# Mutations in a nanobody against a Rhodobacterales AsnC family protein

Target, an AsnC family protein from Rhodobacterales (possibly a single domain): MRATFVQLRCKPGQTYKVAEQIMLKELHSELYSTSGDWDLLIKLYIPEDQDIGKFINEMLVDVAGVERSLTTLTFKAF

Starting nanobody, numbered sequentially along the chain: QVQLAESGGGLVQAGGSLRLSCAASGRDFNLDAMGWFRQAPGKERDFVAGINTGDGKTYYADSVKGRFTITRDNYKNTLYLQMDSLKPEDTAVYYCKGATWDYVRYEQDHVWGQGTLVTVSS

Folding the sequences together gives this model.
Amino acid sequence: MRATFVQLRCKPGQTYKVAEQIMLKELHSELYSTSGDWDLLIKLYIPEDQDIGKFINEMLVDVAGVERSLTTLTFKAF
Amino acid sequence: QVQLAESGGGLVQAGGSLRLSCAASGRDFNLDAMGWFRQAPGKERDFVAGINTGDGKTYYADSVKGRFTITRDNYKNTLYLQMDSLKPEDTAVYYCKGATWDYVRYEQDHVWGQGTLVTVSS
């Protein structure tokens, strides 16, 4: 498995509520609040035989407070 | 640039039924996930039901399981929420939500409708 990173932009005032919902799913290996244009950074290990878009949809389907996401695939860990 | 418009809200007595609709419109959109949320007076917006449009898998909050049914009509680009056995605690503004993917950039936008009011009287 390779790491996949998801950044979330949340509605103002909703970042920690979104983070709490993500924590309860227990799908992430790491979760951070971040500065800049994005509010949360999620590190995931997605099985290589799974559709990444479907995985992210299922993770976020019941989460209020997310405006946008960006998924970054990785190829090699150093 | 997708827009969502909810309809079908209104006043209903407890034990009654309503069907909410959410019509999607706009340019160059493909909604890969859709759902319903609700916000009661003085409360935060809570999840009600969702559907992954690719495989049709559905998700329900525990409070509505067995009473509410989410469906989607692919021809009409319309999401439905059939609400049966309504209770006063179901009173809320119901919001439609959608998510669109840009598979070139792996970006997803989340889009909300304006809401439709459901009032359940005892």

All structures and binding outcomes described here are computed, not measured.

## Round 1: D109L

Binder Asp109, in CDR3, forms a salt bridge with target Arg68. Predicted affinity for the D109L variant goes down from that of the starting design, which remains the reference. Leucine packs against Arg68 but cannot pair with its charge. Binder Glu107 takes over the salt bridge, apparently without making up the loss.

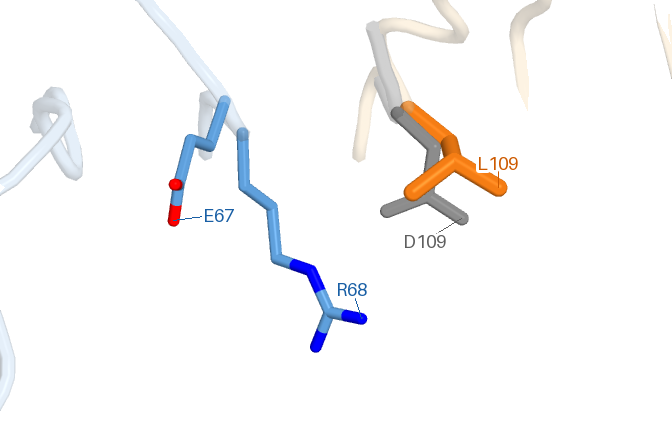
D109L beside target Glu67 and Arg68, with the old side chain gray, the new one orange and target residues blue. Only one of the repeated predictions is pictured each time, with dashes for its possible hydrogen bonds; the text counts only contacts that most of the models share.

## Round 2: E107T

Binder Glu107, also in CDR3, rests against target Leu70. Modelled engagement by the E107T variant intensifies, and it becomes the reference. Threonine keeps the Leu70 contact, although binder Gln108 loses a hydrogen bond to target Ser69. This stretch of CDR3 pairs with a target strand, so threonine's β-branched, strand-favoring shape may explain the gain.

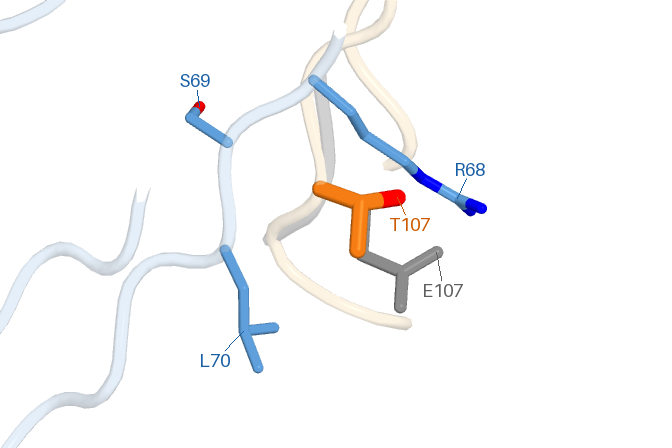
E107T with target Arg68, Ser69 and Leu70.

## Round 3: T107D

T107D replaces the binder threonine lying against target Leu70. Predicted affinity worsens sharply. Aspartate retains that contact and adds a salt bridge to target Arg68, but its poor strand propensity probably outweighs the new charge pair.

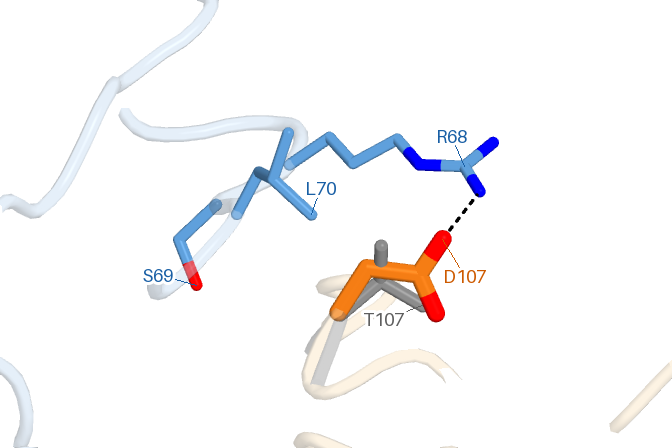
T107D with target Arg68, Ser69 and Leu70.

## Round 4: Q108L

In CDR3, binder Gln108 hydrogen-bonds to target Asn57 and pairs backbone to backbone with target Ser69. Built from the reference, Q108L is predicted to be a much weaker binder. The backbone pairing survives, but the Asn57 bond disappears and binder Tyr106 stops packing against target Thr71. The site seems to need a polar side chain.

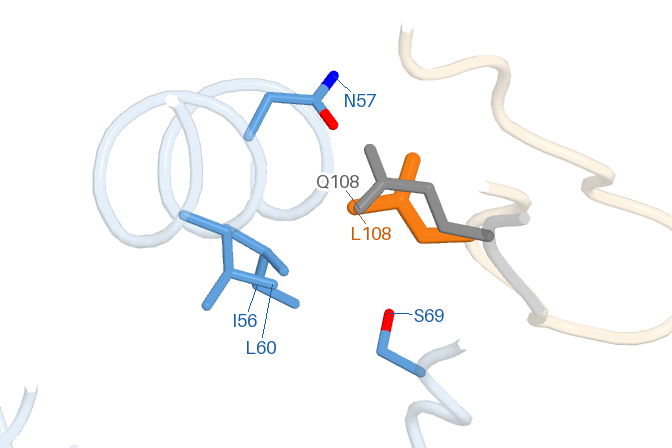
Q108L with target Ile56, Asn57, Leu60 and Ser69.

## Round 5: Q108T

Q108T replaces the same binder glutamine, the partner of target Asn57 and Ser69. Predicted affinity goes up, and this variant is the new reference. Threonine keeps the backbone pairing and adds hydrogen bonds to both the backbone and side chain of Ser69, likely securing the paired strands. Binder Trp101 and Tyr106 now touch target Ile52, while Trp101 gives up its contacts with target Ile56 and Asn57.

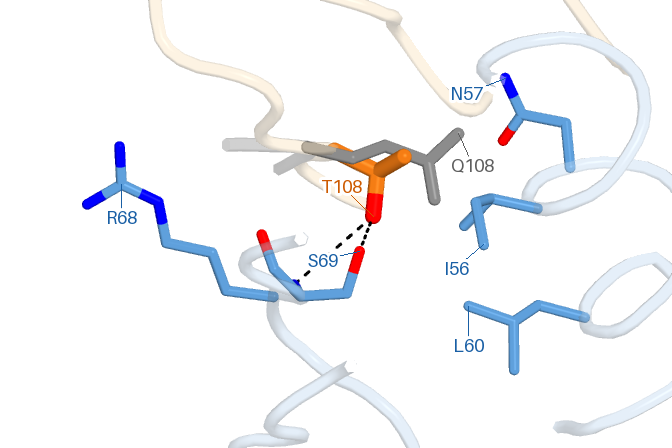
Q108T with target Ile56, Asn57, Leu60, Arg68 and Ser69.

## Round 6: Y106I

Binder Tyr106, in CDR3, lies against target Ile52, Thr71 and Leu73 and forms a backbone hydrogen bond with Thr71. Computed engagement by the Y106I variant falls steeply. The complex cannot be modelled with confidence, so its contacts are unknown. A broad aromatic ring may be needed to cover this patch.

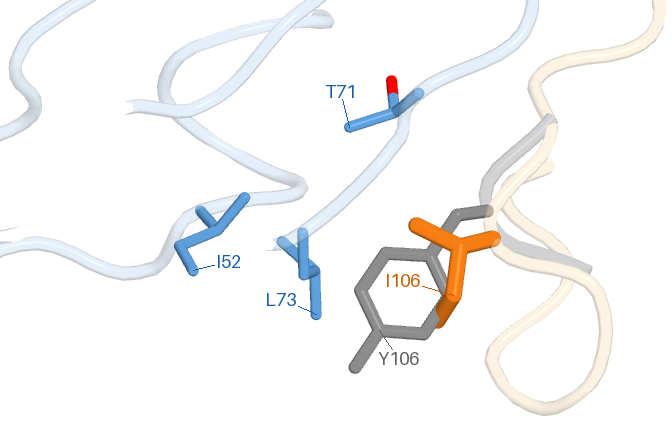
Y106I with target Ile52, Thr71 and Leu73.

## Round 7: T108V

Binder Thr108 hydrogen-bonds to target Ser69 through both side chain and backbone. With T108V, predicted affinity is far worse. Only the backbone pairing with Ser69 remains, and binder contacts with target Ile52 and Ala64 are lost. Valine has nearly the shape of threonine, which points to the hydroxyl as the important feature.

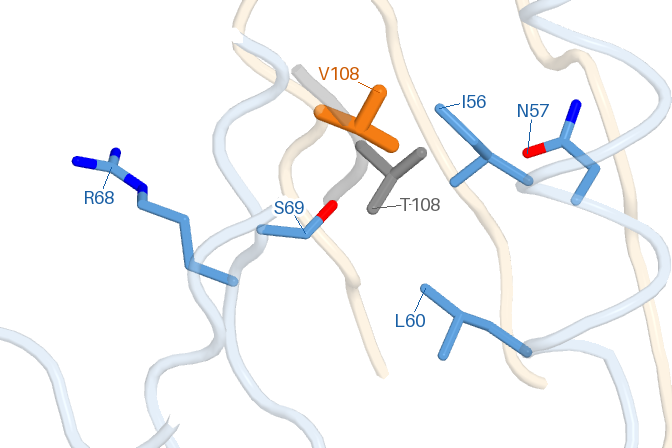
T108V with target Ile56, Asn57, Leu60, Arg68 and Ser69.

## Round 8: N52L

Binder Asn52, in CDR2, only grazes target Lys54 and Glu58. The N52L variant is predicted to be the stronger binder and replaces the reference. Leucine packs against target Lys54, Asn57 and Glu58, plausibly filling space along their helix. Binder Lys57 also gains a salt bridge to Glu58, and binder Asp55 no longer sits close to that like charge.

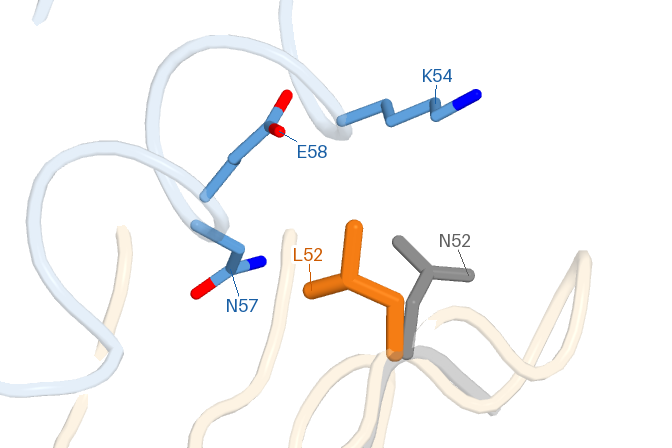
N52L with target Lys54, Asn57 and Glu58.

## Round 9: D55Q

Binder Asp55, in CDR2, makes a salt bridge with target Lys54. Predicted affinity for the D55Q variant drops. Glutamine still touches the lysine but is neutral, so the lost charge pair is the likely cost. Binder Tyr106 also slips off target Ile52.

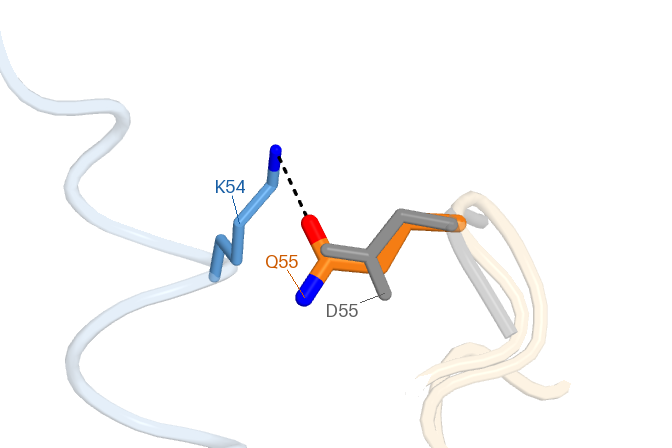
D55Q with target Lys54.

## Round 10: Y106R

Y106R replaces the binder tyrosine covering target Ile52, Thr71 and Leu73. Modelled engagement wanes greatly. Arginine preserves the backbone bond to Thr71 and the packing against Thr71 and Leu73, but misses Ile52. A flexible, charged side chain is probably a poor substitute for a ring on this largely nonpolar surface.

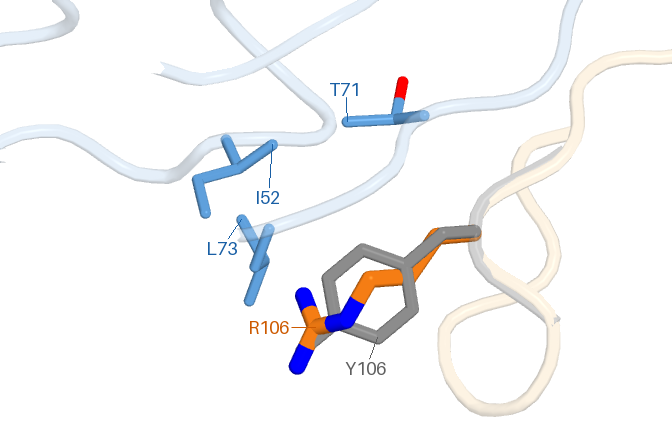
Y106R with target Ile52, Thr71 and Leu73.

## Round 11: H110I

Binder His110, in CDR3, contacts target Leu60, Val66 and Glu67, pairing with the Glu67 backbone. With H110I, predicted affinity is roughly maintained, and the reference is unchanged. Isoleucine loses Leu60 but keeps the other contacts. Binder Thr108 drops one bond to target Ser69, while binder Trp101 regains target Ile56. The backbone pairing may matter more here than the side chain.

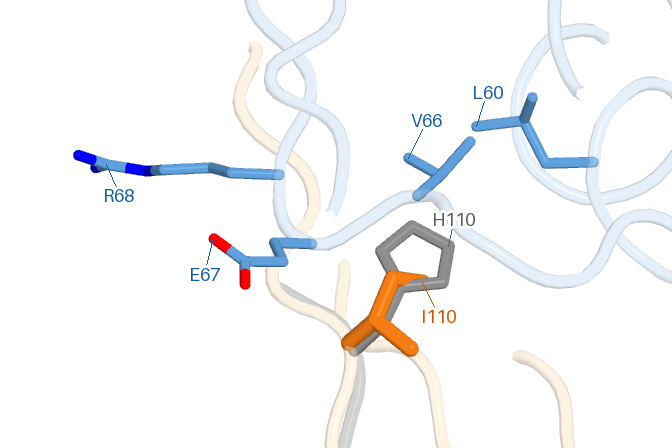
H110I with target Leu60, Val66, Glu67 and Arg68.

## Round 12: T108I

T108I replaces the binder threonine hydrogen-bonded to target Ser69. The variant is predicted to bind much more weakly than the reference. Isoleucine packs against target Ile56 but loses every hydrogen bond to Ser69, including the backbone pairing. As with leucine and valine, a nonpolar side chain seems unable to replace polar bonding here.

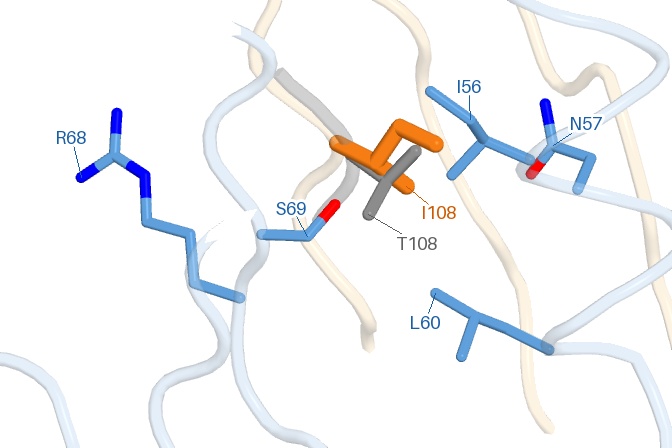
T108I with target Ile56, Asn57, Leu60, Arg68 and Ser69.

## Round 13: T107S

In the current reference, binder Thr107 touches target Arg68 and Leu70. Predicted affinity for the T107S variant goes down. Serine keeps Leu70 but loses Arg68. Since the hydroxyl is retained, threonine's methyl group probably contributes through packing or strand preference.

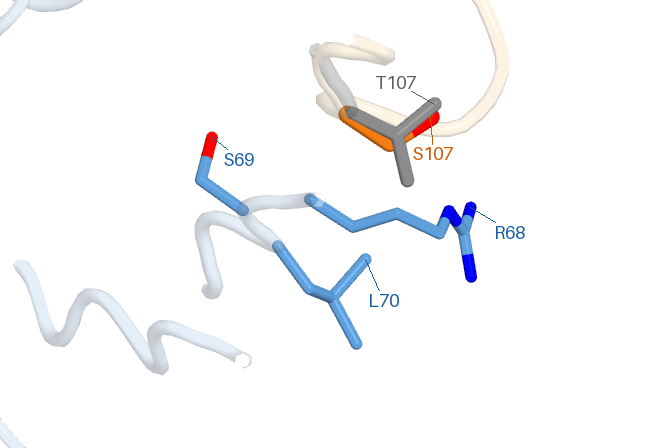
T107S with target Arg68, Ser69 and Leu70.

## Round 14: D109Y

Binder Asp109 both packs against target Arg68 and pairs with its charge. Computed engagement by the D109Y variant weakens substantially. Tyrosine packs against Arg68 and hydrogen-bonds to it, while binder Tyr106 loses target Ile52. Together with D109L, this suggests that neutral contacts cannot stand in for the salt bridge.

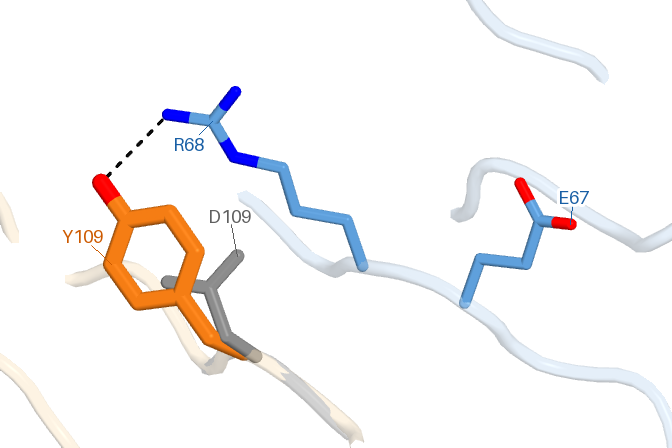
D109Y with target Glu67 and Arg68.

## Round 15: T107A

T107A shortens the binder side chain resting on target Arg68 and Leu70. Predicted affinity worsens. Alanine makes only glancing contact with target Ser69 and Leu70, consistent with a benefit from threonine's branched side chain.

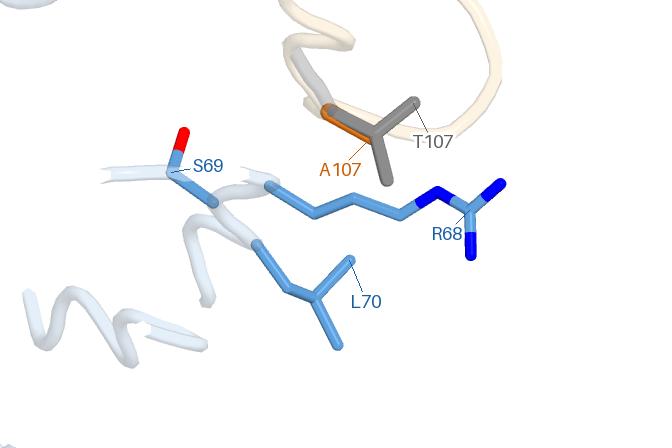
T107A with target Arg68, Ser69 and Leu70.

## Round 16: D32R

Binder Asp32, in CDR1, scarcely reaches target Asn57. The D32R variant is predicted to be neither clearly stronger nor weaker, so the reference stands. Arginine forms a salt bridge with target Asp51 and packs against Asn57. The contacts do not explain why this brings no gain.

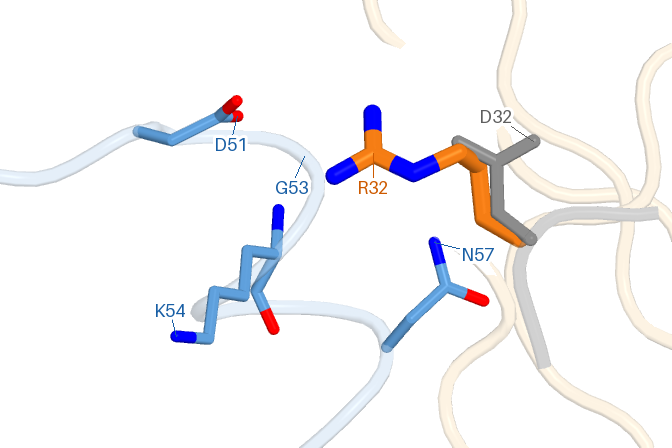
D32R with target Asp51, Gly53, Lys54 and Asn57.

## Final design and target preferences

The best design carries N52L/E107T/Q108T. It has a confidently modelled interface and is predicted to bind far better than the starting nanobody.

Final sequence: QVQLAESGGGLVQAGGSLRLSCAASGRDFNLDAMGWFRQAPGKERDFVAGILTGDGKTYYADSVKGRFTITRDNYKNTLYLQMDSLKPEDTAVYYCKGATWDYVRYTTDHVWGQGTLVTVSS

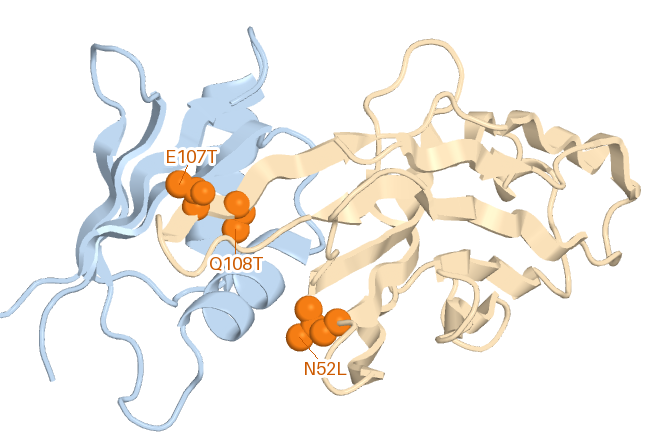
The final complex, with the target pale blue, the binder pale orange and side chains that differ from the start as orange spheres.

The predictions favor a CDR3 that pairs with the target strand at Glu67, Ser69 and Thr71. Along it, the preferred binder residues are tyrosine at 106 over the nonpolar patch, threonine at 107 against target Leu70, threonine at 108 with its hydroxyl bonded to target Ser69, and aspartate at 109 opposite target Arg68. Position 110 accepts histidine or isoleucine.

In CDR2, they favor leucine at 52 against the target helix and aspartate at 55 beside target Lys54. Binder Phe37, Glu44, Phe47 and Lys97 also contact the target, but their contributions are untested.

The changes predicted to hurt are nonpolar residues at binder position 108, loss of the ring at 106, loss of the negative charge at 55 or 109, and aspartate, serine or alanine at 107. An added salt bridge, as at 107 or 32, does not by itself improve predicted binding.